Side-chain chemistry of a minibinder against a DUF177 domain-containing protein

How can a small helical protein cover nonpolar patches while also accommodating the charges that lie between them? That is the problem posed by this site on a DUF177 domain-containing protein from a Flavobacteriales bacterium, where helices and loops mix aromatic rings and leucines with acidic and basic side chains.

Target sequence: MVKFKDFEIQFSTLKLGSHKFSFDIEDSFFKLFDFSEIEKANIRATITLVKKTTLLQLNFSMNGYLTLACDRCTEDFQQEINQHFELIVKFSDILENIESDEILILSSKEHTLSLARYIYEFSHLSLPHKRTHQSIDECNPEMLEHINQMGLTKNINETIDPRWENLKQLKTK

Starting binder, with 67 residues and two helices: DLWAEADEIYRDQLDRLFREQKEALARASSPGVRSAIREWYSEATAATFRQRREVDIIIAEEEARQQ

Predicted complex (target, then binder):
Amino acid sequence: MVKFKDFEIQFSTLKLGSHKFSFDIEDSFFKLFDFSEIEKANIRATITLVKKTTLLQLNFSMNGYLTLACDRCTEDFQQEINQHFELIVKFSDILENIESDEILILSSKEHTLSLARYIYEFSHLSLPHKRTHQSIDECNPEMLEHINQMGLTKNINETIDPRWENLKQLKTK
Amino acid sequence: DLWAEADEIYRDQLDRLFREQKEALARASSPGVRSAIREWYSEATAATFRQRREVDIIIAEEEARQQ
């Protein structure tokens, strides 16, 4: 039975430099989460962890297949994925500013790094928008009208939950 | 608990996006419309992940100040 703990890395005893870790990401992994668009997967997540004096640099290589339903014929097909993501781990007792879009902050007392949520997110970011056995681009004028009727022309920022802003205000208090 | 509050918002927003996408796909008339629906919701989901990252940083920094 797959558990969140199975996707932890113990980093505190590692020497400076590069280290590799691998995880098999299958159907049971996504059952750990309340909601998942992914139900069938066979992915090898290989993480290269570079331990530096003030931070960890993690490079994720996501290789394998997702099993998806074809939007044209409804039969399942395997979608190959080969995606790369970076995550910078900063320690809270280090005052150095780090400019990166993907930062995780840990207390200096932590000895393990929990990666399950990030693997889940990176897996979802790897999903194709076009899900067909063969790539056929079928754009027509009626499609645009249908999309407008569904209200999907609205700005994505309008869908953001306003409660996020309440939490961000912690910086001013 | 600030982490629990962030978890709640994250779950609620993803639940809403996934349910809305499923409903939109059920009404879709063509593969092109389905692809457009998936693209829009993929962008919205990515935005949710980014919001969670930003909040995670803020909470972690608040906890560091209390140590």

All structures and changes in binding here come from computation, not measurement. Each variant in this ranked series is made from, and compared with, the reference, meaning the best design so far. Edited residues always belong to the binder.

Variant 1. What does F49R do, given that the phenylalanine nestles among target Y120, E121, H124 and L125? Result: A large predicted loss, so the starting design remains the reference. The variant cannot be placed reliably on the target. Arginine probably fits poorly where a neutral ring lies against aromatic and aliphatic groups, even with a glutamate nearby.

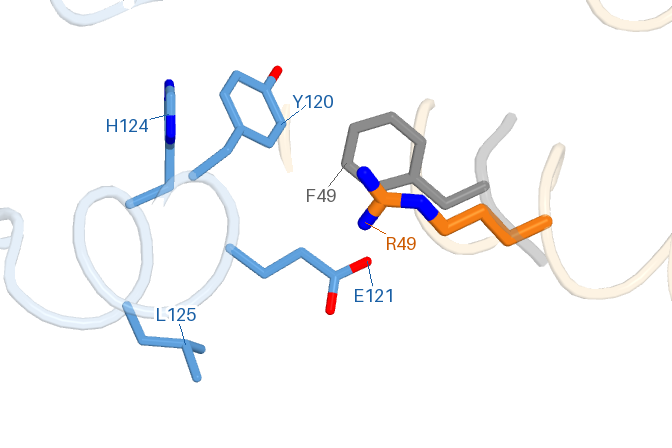
F49R beside target Y120, E121, H124 and L125, with the old side chain gray, the new one orange and target residues blue. Dashes in these pictures mark polar contacts in a single prediction; the text goes by what most predictions agree on, which may be fewer bonds.

Variant 2. Binder Y10 lies against target R117 and W164 and hydrogen bonds to E121. How does Y10R fare? Result: The edit brings a predicted loss and is dropped. The binding geometry is uncertain, but trading a ring for a positive charge beside target R117 plausibly costs packing and adds repulsion.

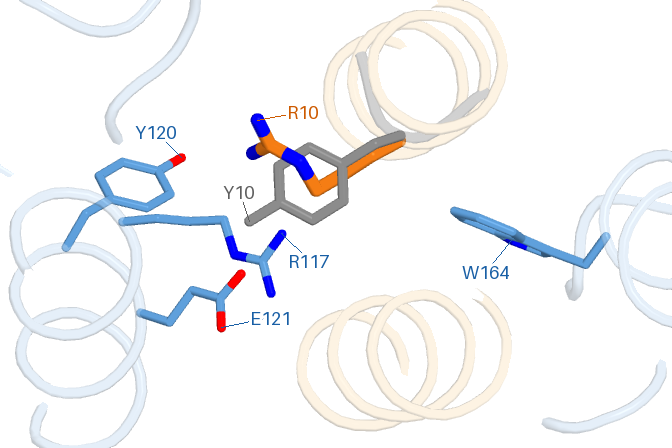
Y10R with target R117, Y120, E121 and W164.

Variant 3. Binder P31, at the start of the second helix, touches target loop residues D71 and R72. What follows from P31E? Result: Predicted binding is about the same, and the reference stays. The glutamate forms a salt bridge with target R72 and touches T132, while binder R34 swaps its salt bridge to target D71 for a hydrogen bond to that residue's backbone. These changes may cancel.

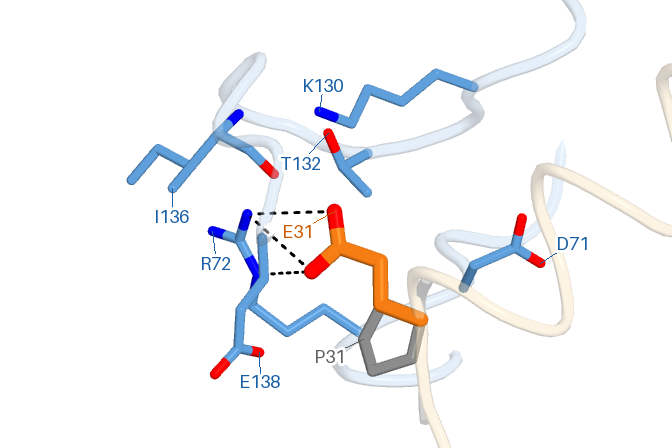
P31E with target D71, R72, T132 and their neighbors.

Variant 4. Binder A28, in the connecting loop, only grazes target H146 and M150. Does the added bulk of A28L matter? Result: There is little predicted change, and alanine stays. The leucine finds no lasting partner on the target, which may be why its extra surface adds nothing.

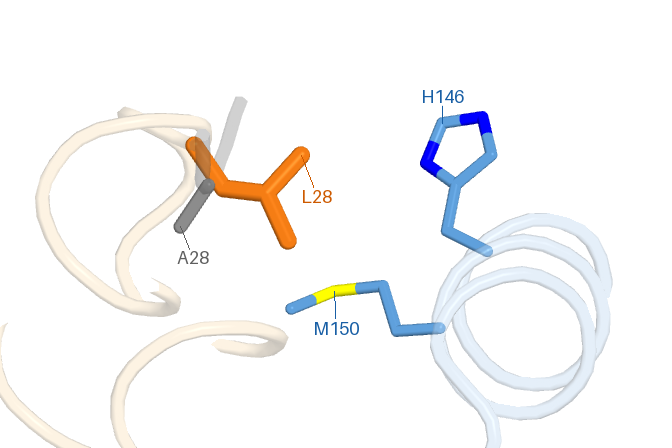
A28L with target H146 and M150.

Variant 5. What happens when A6D, R27I and R52E are combined? Binder A6 brushes target W164 and L167, the R27 backbone hydrogen bonds to target H146, and R52 rests against target W164 and the like-charged R117. Result: The prediction is roughly level, and none is kept. The binder sits differently, with I27 against target Q57 and neither new acid in steady contact. The shift prevents a clean reading of any single edit.

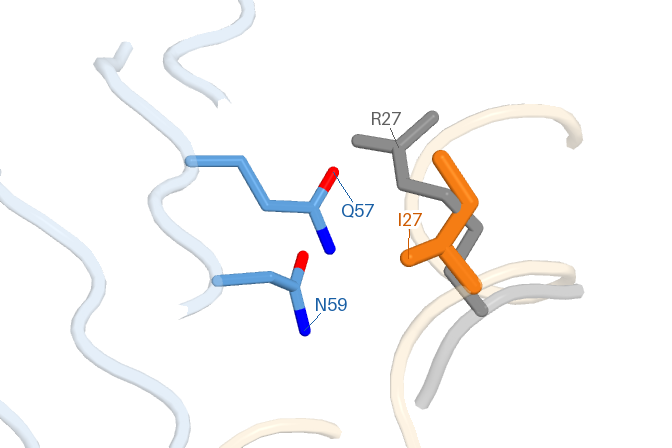
R27I with target Q57 and N59, the old binder overlaid on the new pose.

Variant 6. On the first helix, binder F18 leans on target loop residues F35 and S36. How does F18Q compare? Result: A predicted loss leaves the reference in place. Glutamine still reaches target F35 but not S36, and its polar amide is probably a poorer partner for an aromatic ring.

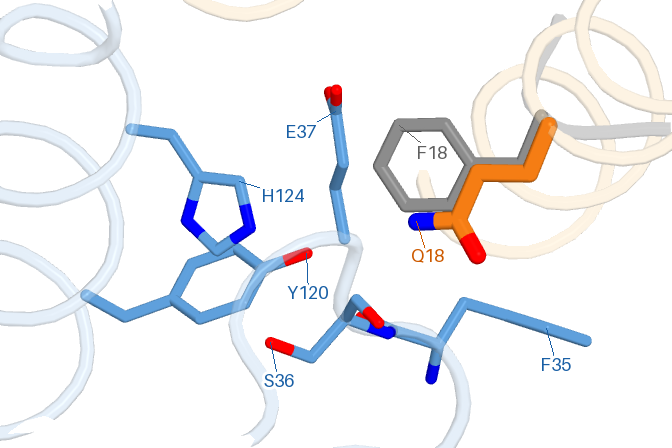
F18Q with target F35, S36, E37, Y120 and H124.

Variant 7. What does P31L do at the proline that touches target D71 and R72? Result: It gives a predicted gain and becomes the reference. Leucine keeps both partners and reaches target E138, while binder L14 now meets target Y120. Since glutamate here is neutral in effect, the benefit probably comes from nonpolar packing more than from simply removing proline.

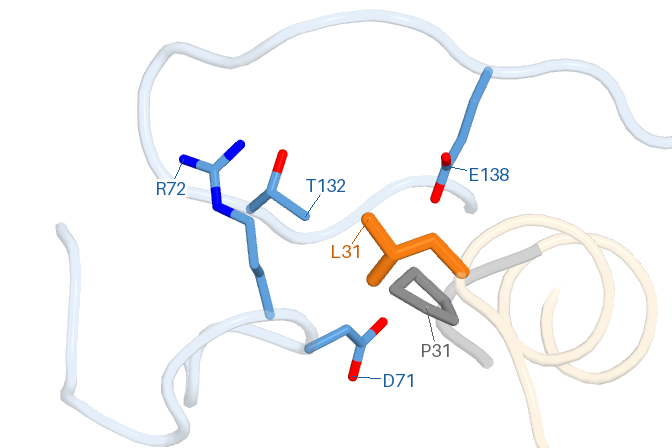
P31L with target D71, R72, T132 and E138.

Variant 8. Binder L31 contacts target D71, R72 and E138, V33 touches target M143, and D56 forms a salt bridge with target R117. What comes of L31P, V33E and D56E together? Result: The predicted loss is large, and all are discarded. No dependable arrangement of the complex emerges. Restoring proline undoes the previous edit, and a charge beside methionine or a longer acid at position 56 may add to the cost.

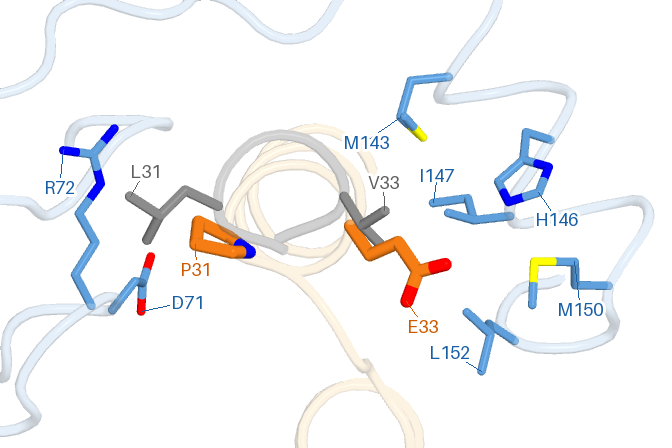
L31P and V33E with target D71, R72, M143 and nearby residues.

Variant 9. Binder R38 makes salt bridges with target E37 and D71 and lies against H129 and the like-charged R131. What is the effect of R38Y? Result: Arginine stays, as the variant shows a large predicted loss and has no trustworthy placement. Tyrosine cannot supply a countercharge for the target's acids, which likely outweighs any relief of repulsion.

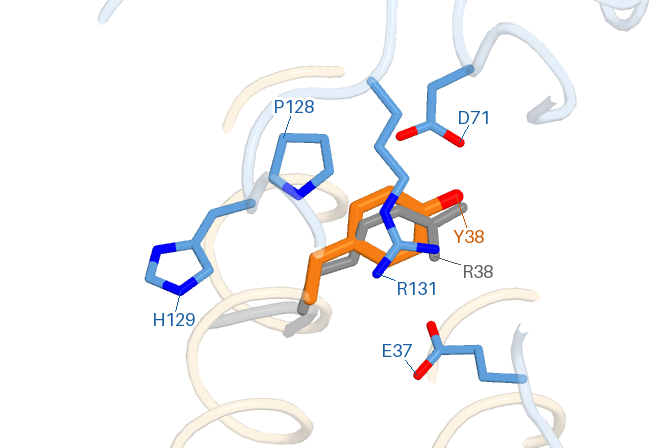
R38Y overlaid on the earlier design's pose, with target E37, D71, H129 and R131.

Variant 10. Binder I37 sits against target M150 and L152. How does the one-carbon trim I37V perform? Result: It registers a predicted loss and is not kept. Valine retains target L152 but misses M150, suggesting that reach matters. Elsewhere, binder L14 leaves target Y120, and binder S29 gains a hydrogen bond to target H146.

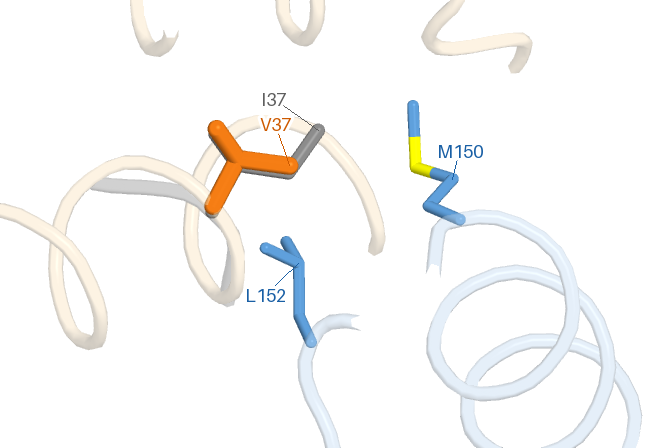
I37V with target M150 and L152.

Variant 11. How do R38K, T48F and D56E act together? Binder R38 bridges target E37 and D71, T48 skims target W164, and D56 pairs with target R117. Result: A large predicted loss rules out the set, and its contacts cannot be assigned with confidence. The charges are preserved, so altered salt-bridge geometry or crowding by phenylalanine may be responsible, but no edit is isolated.

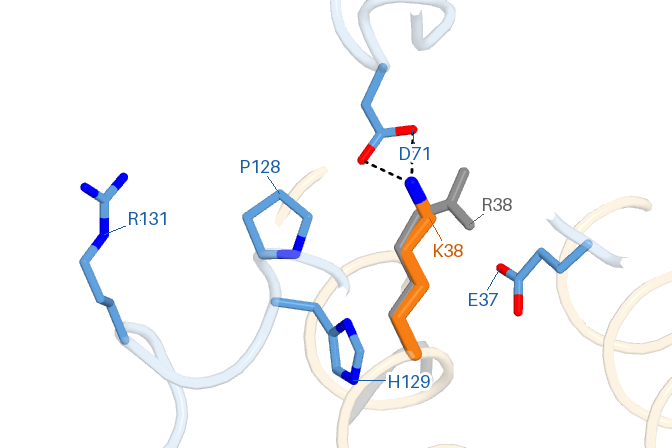
R38K with target E37, D71, P128, H129 and R131.

Variant 12. What does D56T do on its own, replacing the aspartate paired with target R117? Result: The outcome is a predicted loss, and aspartate remains. Threonine makes no consistent contact. Binder D7 pairs with target R117 instead, while binder Y10 and R11 lose touch with target R117 and D34, respectively. The original salt bridge may help hold the neighboring contacts in register.

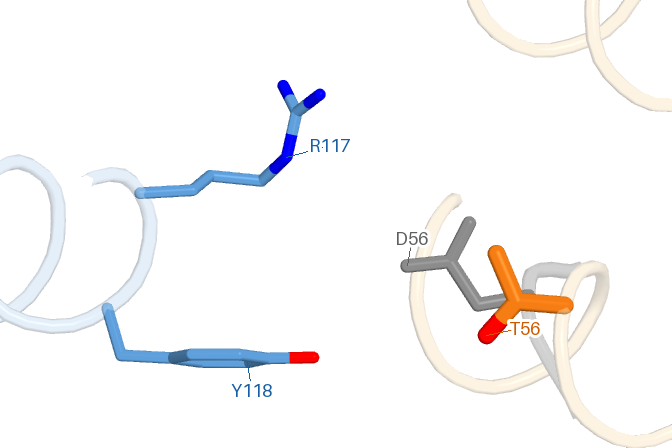
D56T with target R117 and Y118.

Variant 13. Binder E5 touches target L167, F49 covers target Y120, E121, H124 and L125, and V55 meets target W164, L167 and K168. Where do E5D, F49S and V55L lead? Result: They lead to a large predicted loss, with no reliable binding geometry, and are dropped. Losing the ring at position 49 is a likely cause, in line with F49R, though the other edits may contribute.

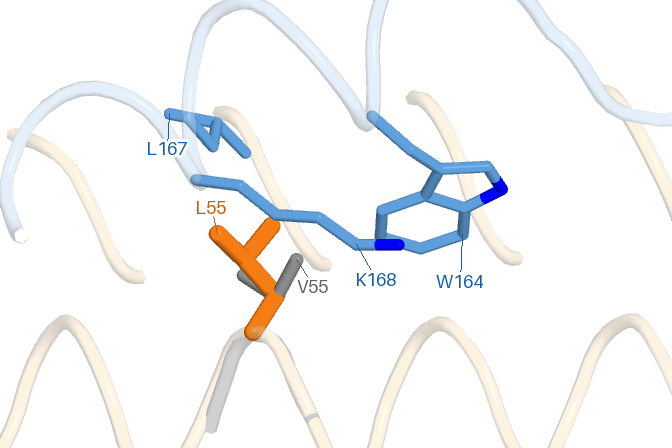
V55L overlaid on the earlier design's pose, with target W164, L167 and K168.

Variant 14. Along the second helix, binder A36 touches target I147, S42 just reaches target H129, and A64 has no steady partner. What do A36Q, S42G and A64L do together? Result: A predicted gain carries all three into the reference. Binder L64 now rests on target S92, while Q36 and G42 make no lasting contact. The added packing may help, but the contacts explain little and the credit cannot be divided.

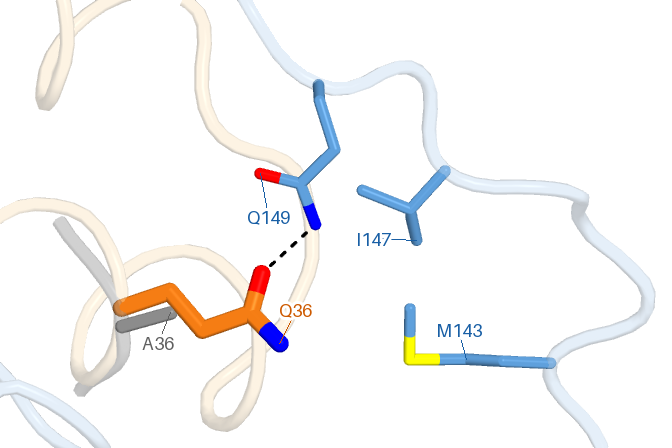
A36Q with target M143, I147 and Q149.

Variant 15. Binder W40 lies against target L152, I156 and T159 and hydrogen bonds to the L152 backbone. How does W40R fare? Result: This variant becomes the reference with a predicted gain. Arginine hydrogen bonds to the backbone of target K154 and still touches I156, while binder E43 and Q51 lose contact with target I156 and I160, respectively. A flexible donor may suit this stretch of backbone, but the thinner contacts do not account for the gain.

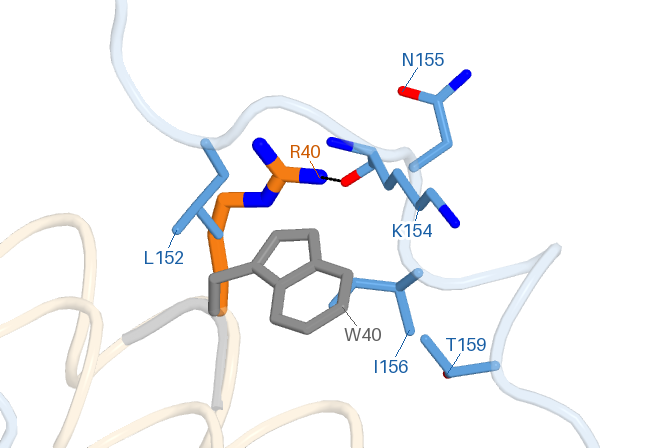
W40R with target L152, K154, N155, I156 and T159.

Variant 16. Binder R11 forms a salt bridge with target D34. What changes with R11V? Result: Predicted binding hardly moves, and the reference stands. Valine sits against target D34 and F35, so nonpolar contact may make up for the missing charge pair.

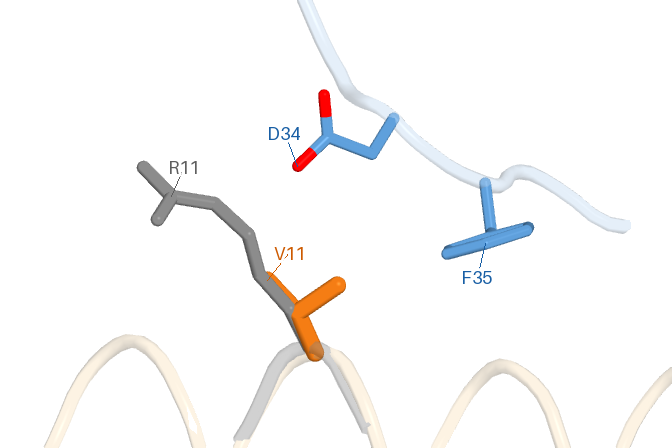
R11V with target D34 and F35.

Variant 17. In the current reference, binder V33 has no persistent target contact. What does V33N bring? Result: No appreciable change is predicted, so valine stays. Asparagine only brushes target M150, G151 and L152, probably too lightly to matter. Binder R40 also gains a salt bridge with target E158, without evident benefit.

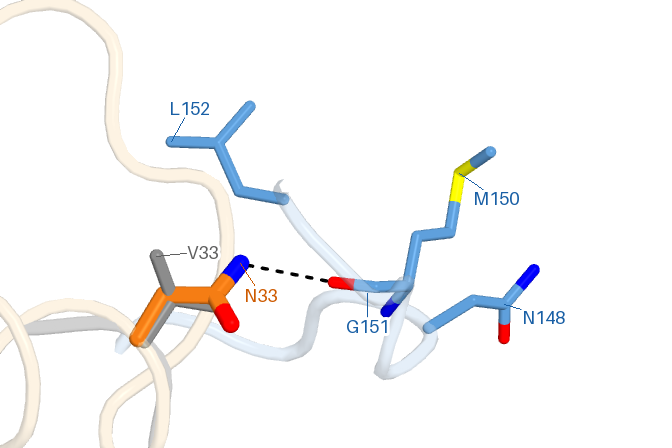
V33N with target N148, M150, G151 and L152.

The best design overall is variant 15, which carries P31L, A36Q, W40R, S42G and A64L. It shows a large predicted gain over the start, and its interface is modelled with confidence.

Final sequence: DLWAEADEIYRDQLDRLFREQKEALARASSLGVRSQIRERYGEATAATFRQRREVDIIIAEEELRQQ

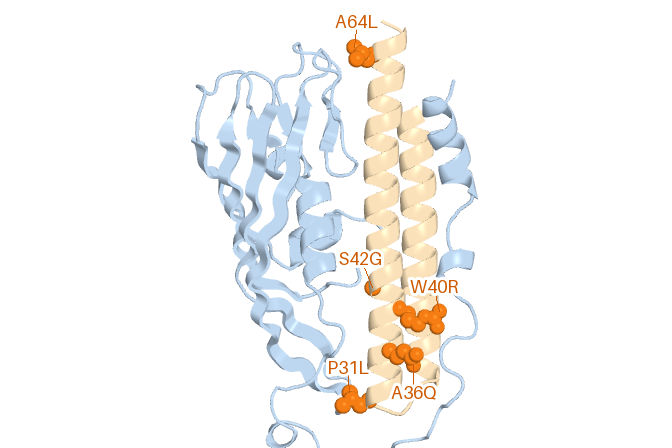
The final complex, with the target pale blue, the binder pale orange and side chains that differ from the start as orange spheres.

What does this target want from a binder? The predictions favor aromatic side chains at binder F49, against target Y120, H124 and L125; at Y10, against target R117 and W164 with a hydrogen bond to E121; and at F18, beside target F35. They also favor well-placed countercharges, with binder R38 between target E37 and D71 and binder D56 opposite target R117. Binder I9, V55 and I58 cover the target helix around W164, L167 and K168, although none is tested alone.

Toward the edges, the predictions favor leucine at binder position 31, arginine over tryptophan at 40, and Q36, G42 and L64 as a set. Isoleucine is preferred to valine at 37, though it makes no steady contact in the final model. Positions 11, 28 and 33 tolerate the single edits tried. The changes to avoid are replacing the rings at 10, 18 or 49 with polar or charged groups and removing the charge at 38 or 56, with the largest predicted single-edit losses at 38 and 49.